Side-chain choices in a minibinder against a DUF3168 protein

Our target is a DUF3168 domain-containing protein, or possibly one domain of it. Its binding site spans several strands bearing hydrophobic and aromatic side chains, bordered by loops and a stretch of helix.

The target sequence: MFEITTDYFAAQNPLKQALEQVPGIKRVYLSDELANVKEDVQTTPSIHLMYYGDNLPESKNAGHLMQLTQTWIVVLVVRKQDTNAGEHITNIIRAMAGKVLNGTGPWLRVNTPAKPQFTKGHAYYPLAFTCQMRLKGAL

The starting binder, a helical protein of 66 residues: DDPNLEALRAMQALGAKIAKKVRNGEKVTFFEYAMYKILFQFVLSRHGTVPDDLQALMAELKRRFQ

Predicted starting complex, target first:
């Protein structure tokens, strides 16, 4: 089980590194890069990785934050004419669902509330994954 | 700060950039709109609501990109 010590978002870099190894993915952007990405020069196929939120376990654990789940957003971005978008989606799901990635995981794919978005030049496919974690020293 | 607000903070940061572009007569990109819509849906799902200024910006962007 992944342990959080000082950085509540410590899973971000291990997850970024694992997603960079997914076949066909050229770059993984973090949420702090979001405002600086220019669509015309955006590297594709790419992933935007963002923290969504956490859920606490059953109420008896509510006062000790020892175990929790975090949900992370994975947005695949491809050129609109890319006929391999379905393959890229499958590769991301295969790389993450049920897997332990650089000490994080196992990851579970969960429903996303966001629909795909299509622009003039690009398509955006939001995915979401959750992982159970432990906050070290919370007892 | 509450980590459960992180998606809202990302949306607020992107929204502030977009709102500044709108005030300055600058072009809002399709990327900015697409990501704003995605974040809007995640924030709405997480919190049950979106702050009024971010809702107003969504309405303005829908008009601009129709």
């Amino acid at each position: 089980m992944f342990e959080i010590t000082t950085d509540y978002f410590a899973a971000q870099n291990p997850l970024k590194q694992a997603l960079e190894q997914v076949p066909g993915i050229k770059r993984v952007y973090l949420s702090d890069e979001l405002a600086n990405v220019k669509e015309d020069v955006q590297t594709t196929p790419s992933i935007h990785l963002m923290y969504y939120g956490d859920n606490l376990p059953e109420s008896k654990n509510a006062g000790h934050l020892m175990q929790l789940t975090q949900t992370w957003i994975v947005v695949l971005v491809v050129r609109k004419q890319d006929t391999n978008a379905g393959e890229h989606i499958t590769n991301i799901i295969r790389a993450m669902a049920g897997k332990v990635l650089n000490g994080t995981g196992p990851w579970l794919r969960v429903n996303t509330p966001a629909k795909p978005q299509f622009t003039k030049g690009h398509a955006y496919y939001p995915l979401a994954f959750t992982c159970q974690m432990r906050l070290k020293g919370a007892l | 700060d509450d980590p459960n607000l992180e998606a809202l903070r990302a949306m607020q940061a992107l929204g502030a950039k977009i709102a500044k572009k709108v005030r300055n007569g600058e072009k809002v990109t399709f990327f900015e709109y697409a990501m704003y819509k995605i974040l809007f849906q995640f924030v709405l799902s997480r919190h049950g609501t979106v702050p009024d200024d971010l809702q107003a910006l969504m309405a303005e962007l829908k008009r601009r990109f129709q």

Every structure and every change in binding here is a computed prediction, unconfirmed by measurement. Each candidate carries one binder mutation and is compared with the reference, the best design so far.

Say we engineer Phe31Lys into the binder's second helix, where the phenylalanine rests against target Leu34, Val37, Glu39, Gln42, His48 and Tyr124. Gain, loss, or no real change? A large predicted loss. The candidate has no reliable pose, but this partly hydrophobic pocket probably suits a ring better than a flexible, charged chain.

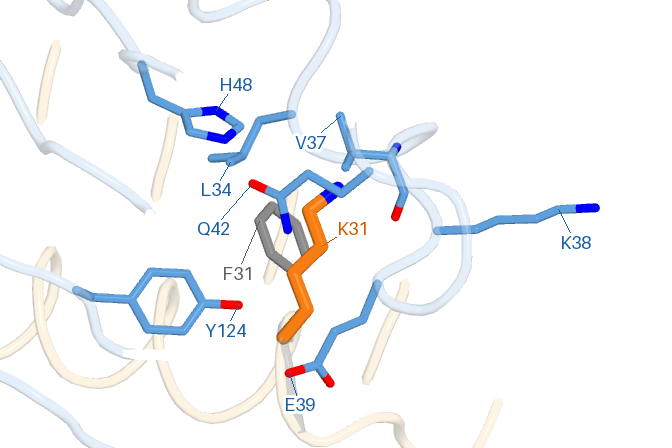
Phe31Lys overlaid on the reference pose, with the old side chain gray, the new one orange and target residues, including Val37, His48 and Tyr124, blue. Throughout, dashed lines are the polar contacts of just the one model drawn; the discussion ignores those that don't recur across predictions.

Its neighbor Phe30 lies against target Thr119 and Lys120. Should Phe30Gly be considered a downgrade? No, it is a large predicted upgrade, and becomes the reference. The glycine backbone hydrogen-bonds to target Glu39. Removing the ring may let the start of the second helix settle closer to the target's loops.

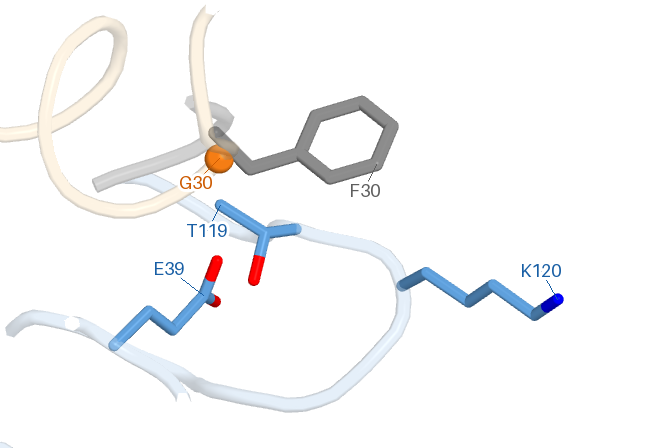
Phe30Gly with target Glu39, Thr119 and Lys120.

In the first helix, Leu14 contacts target Leu34. Is Leu14Glu beneficial, detrimental, or neutral? Strongly detrimental, by prediction. Glutamate hardly reaches that leucine, binder Asn4 loses its hydrogen bonds to target Asp54, and binder Glu6 leaves target Phe9. A charge beside a hydrophobic residue may displace the helix.

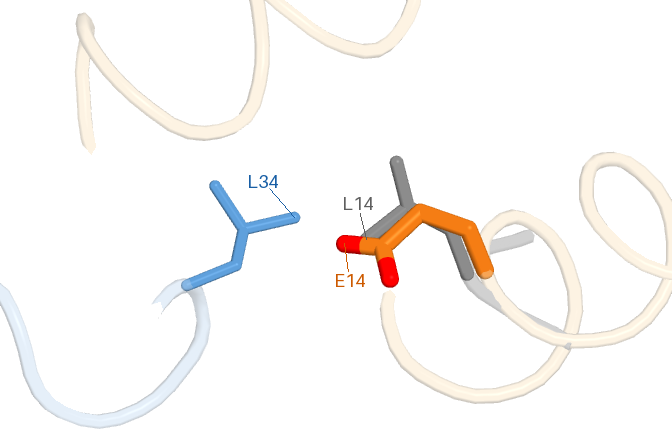
Leu14Glu beside target Leu34, with the earlier binder overlaid on the new pose.

Ile38, midway along the second helix, touches target Val75 and Gln117. Which way does binding move with Ile38Gly? Sharply downward, in the prediction. No dependable pose emerges, though glycine presumably both removes hydrophobic packing and loosens the helix.

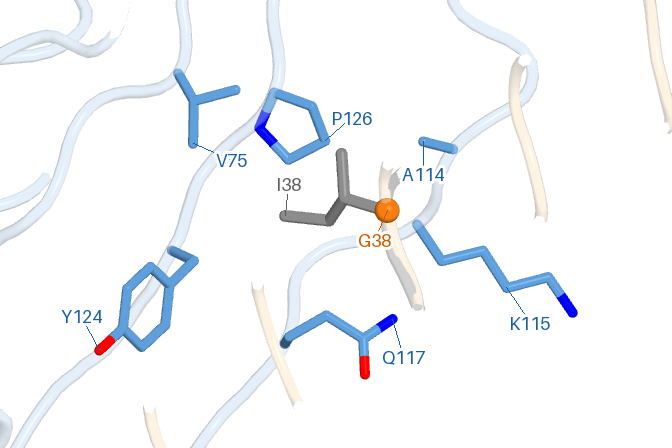
Ile38Gly overlaid on the reference pose near target Val75, Gln117 and Pro126.

Lys62, in the third helix, makes no lasting target contact. Does Lys62Asp reduce affinity? No, it raises predicted affinity, and is carried forward. Aspartate makes no lasting contact either. Elsewhere, binder Ala34 meets target Gln117 and binder Ile38 meets target Pro126, while binder Lys37 loses its hydrogen bond to Gln117. These distant shifts do not clearly explain the gain.

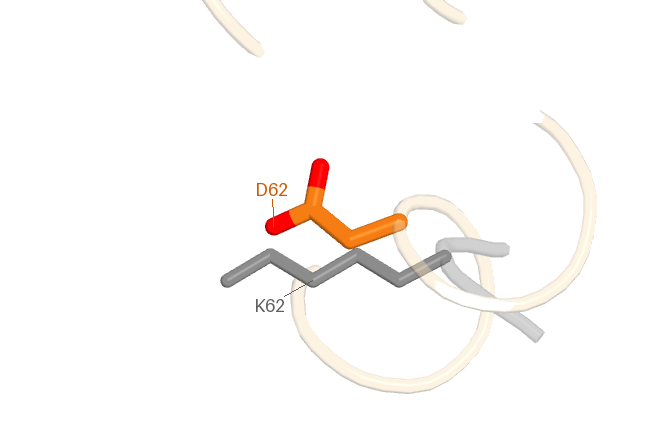
Lys62Asp, with no target residue near enough to draw.

Suppose we introduce Ala34Trp in the second helix, where alanine sits against target Gln117 and Tyr124. Gain, loss, or no real change? A large computed loss. Tryptophan adds contacts with target Phe118 and Thr119, but binder Ile38 trades target Ala114 and Pro126 for Tyr124, and binder Phe42 loses its backbone hydrogen bond to target Tyr52. The bulky ring probably wedges the helix out of position.

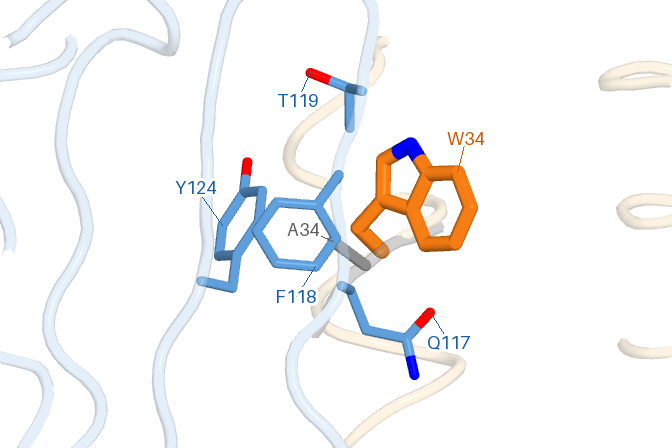
Ala34Trp with target Gln117, Phe118, Thr119 and Tyr124.

In the current reference, Gly30 only grazes target Glu39, Thr119 and Tyr124. Would Gly30Pro be a downgrade? Yes, a predicted downgrade. Proline presses against target Glu39 and Thr119, while binder Thr29, Ala34 and Ile38 each lose some packing. Its rigid ring may obstruct a close approach.

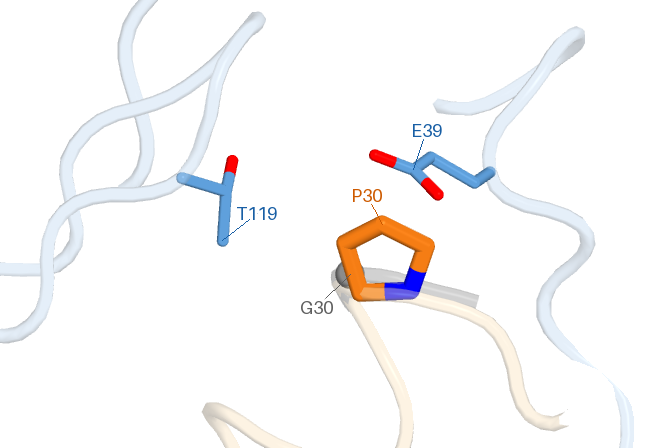
Gly30Pro with target Glu39 and Thr119.

Ala7, in the first helix, touches target Tyr52. Which label fits Ala7Ser: beneficial, detrimental, or neutral? Neutral, as modelled, so alanine stays. Serine keeps the contact and hydrogen-bonds to that tyrosine's backbone, perhaps only repaying the cost of taking its hydroxyl out of water.

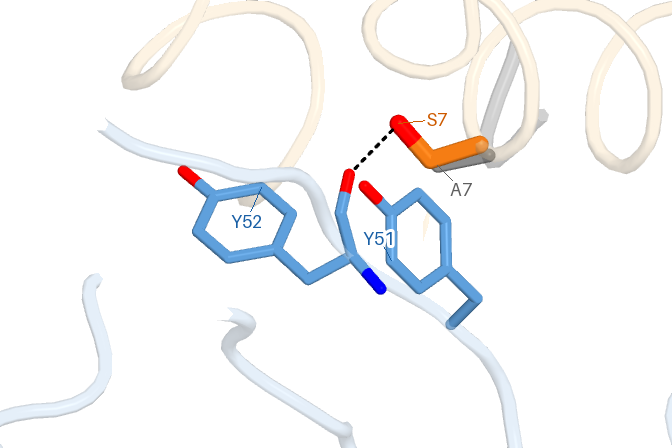
Ala7Ser with target Tyr51 and Tyr52.

Binder Phe31 sits among target Leu34, Val37, Gln42, His48 and Tyr124. Where does binding move with Phe31His? Predicted binding stays flat, and phenylalanine remains. Histidine contacts target Val37 and Tyr124 and hydrogen-bonds to Gln42 and Tyr124. Unlike lysine, it preserves a flat ring, and its polar bonds may offset the reduced packing.

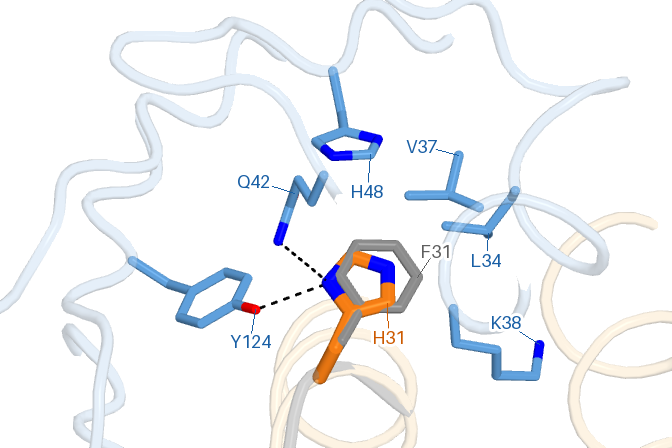
Phe31His with target Val37, Gln42, His48 and Tyr124.

Gly30Ala adds a methyl group where glycine skims target Glu39, Thr119 and Tyr124. Does it reduce affinity? Yes, computed affinity falls. Alanine touches target Thr119, and binder Phe42 gains target Pro126, so the contacts alone do not explain it. Since glycine also outranks proline and phenylalanine, this position probably needs either minimal bulk or glycine's backbone freedom.

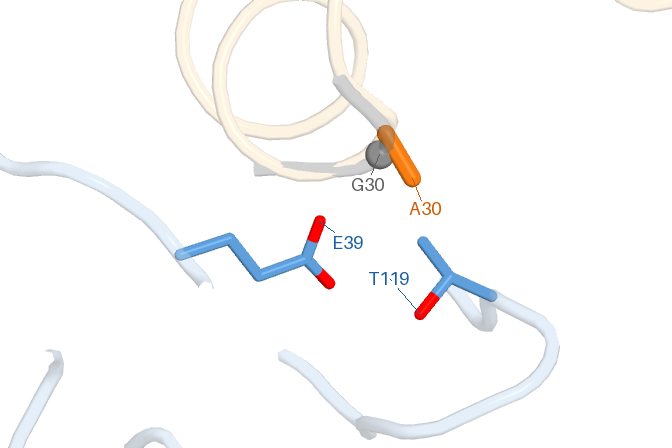
Gly30Ala with target Glu39 and Thr119.

Say we make Ala34Leu, replacing the methyl that faces target Gln117 and Tyr124. Gain, loss, or no real change? A large loss is predicted. There is no trustworthy pose to inspect, but crowding would fit both this result and that of tryptophan.

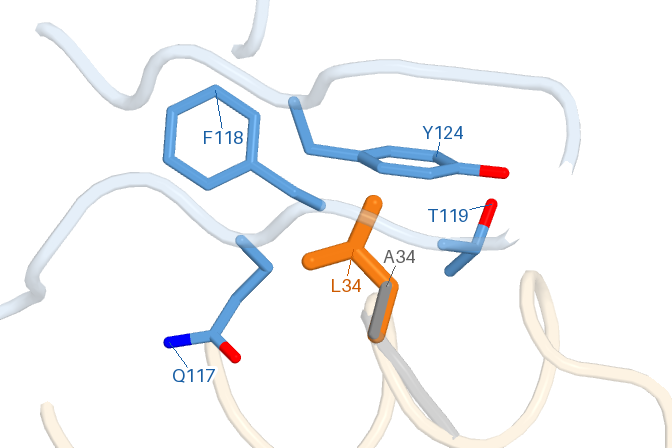
Ala34Leu overlaid on the reference pose near target Gln117, Thr119 and Tyr124.

Lys17, in the first helix, touches target Ala35 and hydrogen-bonds to its backbone. Should we count Lys17Gln as a downgrade? No, the prediction is essentially a lateral move, and lysine stays. Glutamine makes both interactions too, suggesting that a hydrogen-bond donor serves here without a positive charge.

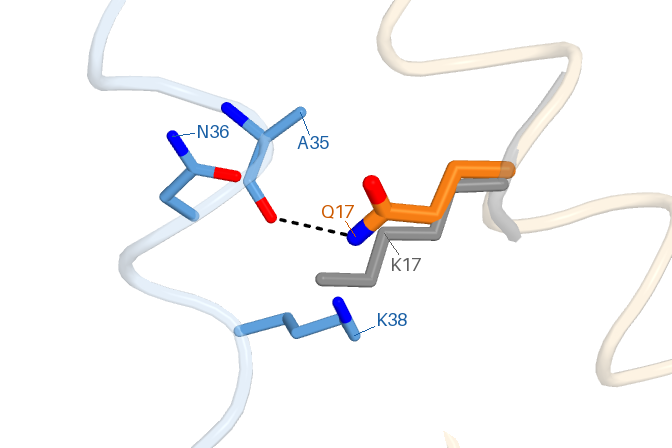
Lys17Gln with target Ala35, Asn36 and Lys38.

In the second helix, Phe42 contacts target Tyr52, Ile73, Thr112, Pro113, Ala114 and Ala128, and its backbone hydrogen-bonds to Tyr52. Is Phe42Met beneficial, detrimental, or neutral? Beneficial, by prediction, and this candidate becomes the reference. Methionine nestles against target Met50, Tyr52 and Ile73. Binder Asn4 and Ser45 gain hydrogen bonds to target Tyr51 and Tyr52, respectively, although binder Leu14, Ala34 and Ile38 lose some packing. A slimmer, more pliable side chain may seat the helix better on the strands.

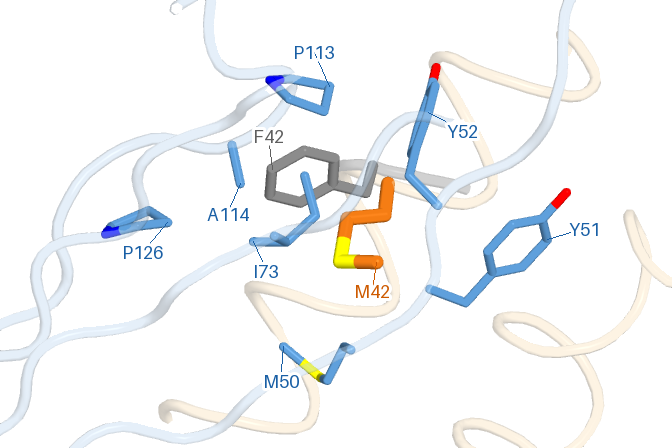
Phe42Met with target Met50, Tyr52, Ile73 and Pro113.

With that methionine against target Met50, Tyr52 and Ile73, which way does Met42Leu move binding? Essentially nowhere, as computed, so methionine is kept. Leucine holds target Tyr52 and Ile73 and exchanges Met50 for Pro113 and Ala114. Either medium-sized hydrophobic residue seems to fit.

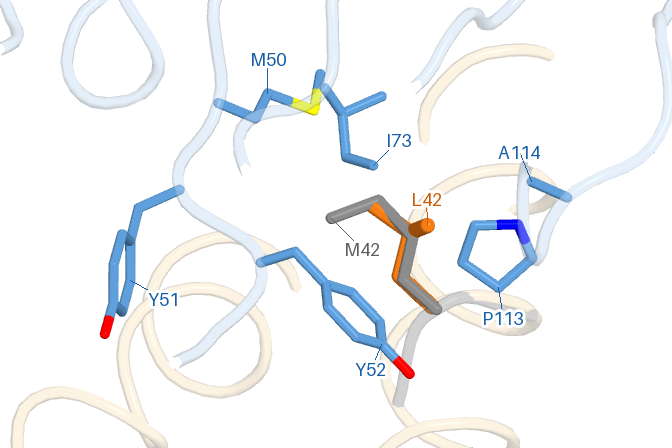
Met42Leu with target Met50, Tyr52, Ile73, Pro113 and Ala114.

Binder Ile38 still rests on target Val75 and Gln117. Does Ile38Ala reduce affinity? Yes, predicted affinity drops steeply. Alanine merely brushes target Ala114. Because alanine favors helices, missing hydrophobic bulk is the likelier explanation for both this result and that of glycine.

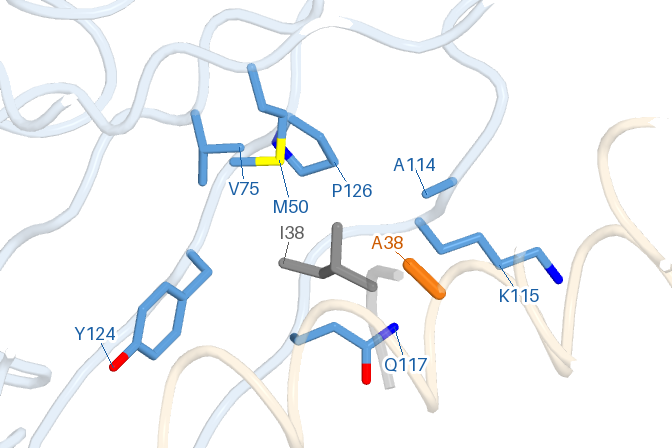
Ile38Ala with target Val75, Ala114 and Gln117.

Suppose we put in Ala34Val, where alanine now leans on target Tyr124 alone. Gain, loss, or no real change? A predicted loss. Valine also reaches target Gln117 and Thr119, while binder Asn4 loses its hydrogen bond to target Tyr51. Even modest extra bulk appears to disturb the fit.

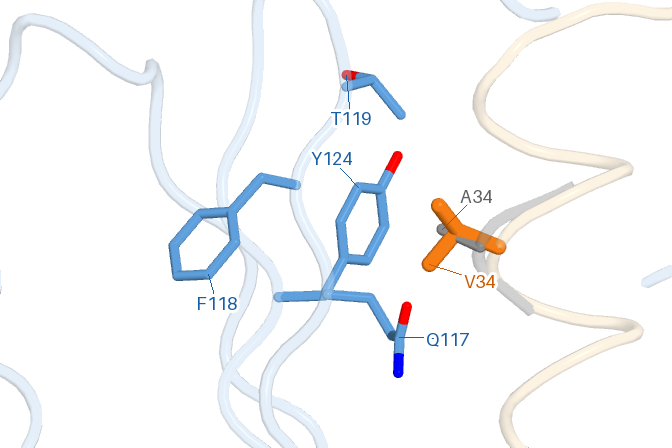
Ala34Val with target Gln117, Thr119 and Tyr124.

Asp1, at the binder's amino terminus, has no persistent target contact. Is Asp1Ser a downgrade? No, it is modelled as a lateral move, and the reference stands. Serine does not engage the target either, which probably accounts for the indifference.

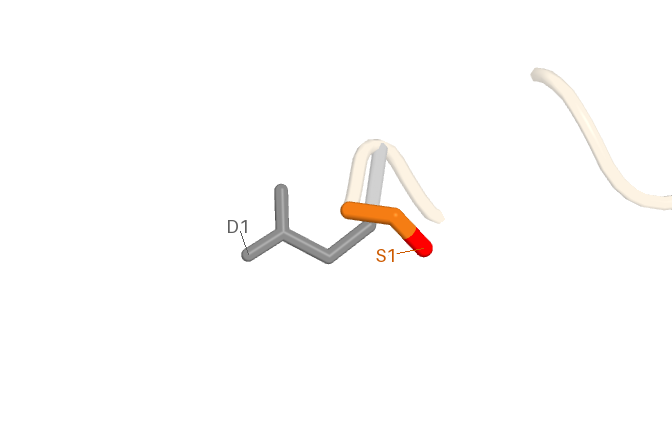
Asp1Ser, with no target residue near enough to draw.

The best design overall is Phe30Gly + Phe42Met + Lys62Asp, predicted to bind far better than the start.

Its sequence: DDPNLEALRAMQALGAKIAKKVRNGEKVTGFEYAMYKILFQMVLSRHGTVPDDLQALMAELDRRFQ

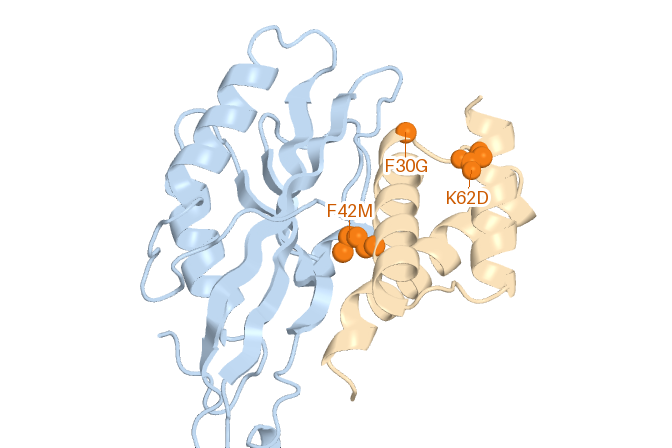
The final complex, with the target pale blue, the binder pale orange and the Phe30Gly + Phe42Met + Lys62Asp positions as orange spheres.

What, then, does this target want? The predictions favor an interface carried by the binder's second helix. They favor a ring at position 31, phenylalanine or histidine, near target Val37 and Tyr124; isoleucine's hydrophobic bulk at 38, against target Val75; and methionine or leucine at 42, against target Tyr52 and Ile73. Binder Met35 and Leu39 cover target Met50, and binder Arg46 forms a salt bridge with target Asp54, though no candidate tests these positions. The first helix adds hydrogen bonds through Asn4 and through lysine or glutamine at 17.

The predictions also favor leaving room, with glycine at binder position 30 and alanine at 34, where larger residues fare worse even when they touch more of the target. Aspartate is preferred to lysine at 62, for reasons the contacts leave unclear. The changes they disfavor are enlarging 30 or 34, shrinking 38, and placing lysine at 31 or glutamate at 14, beside the target's hydrophobic side chains.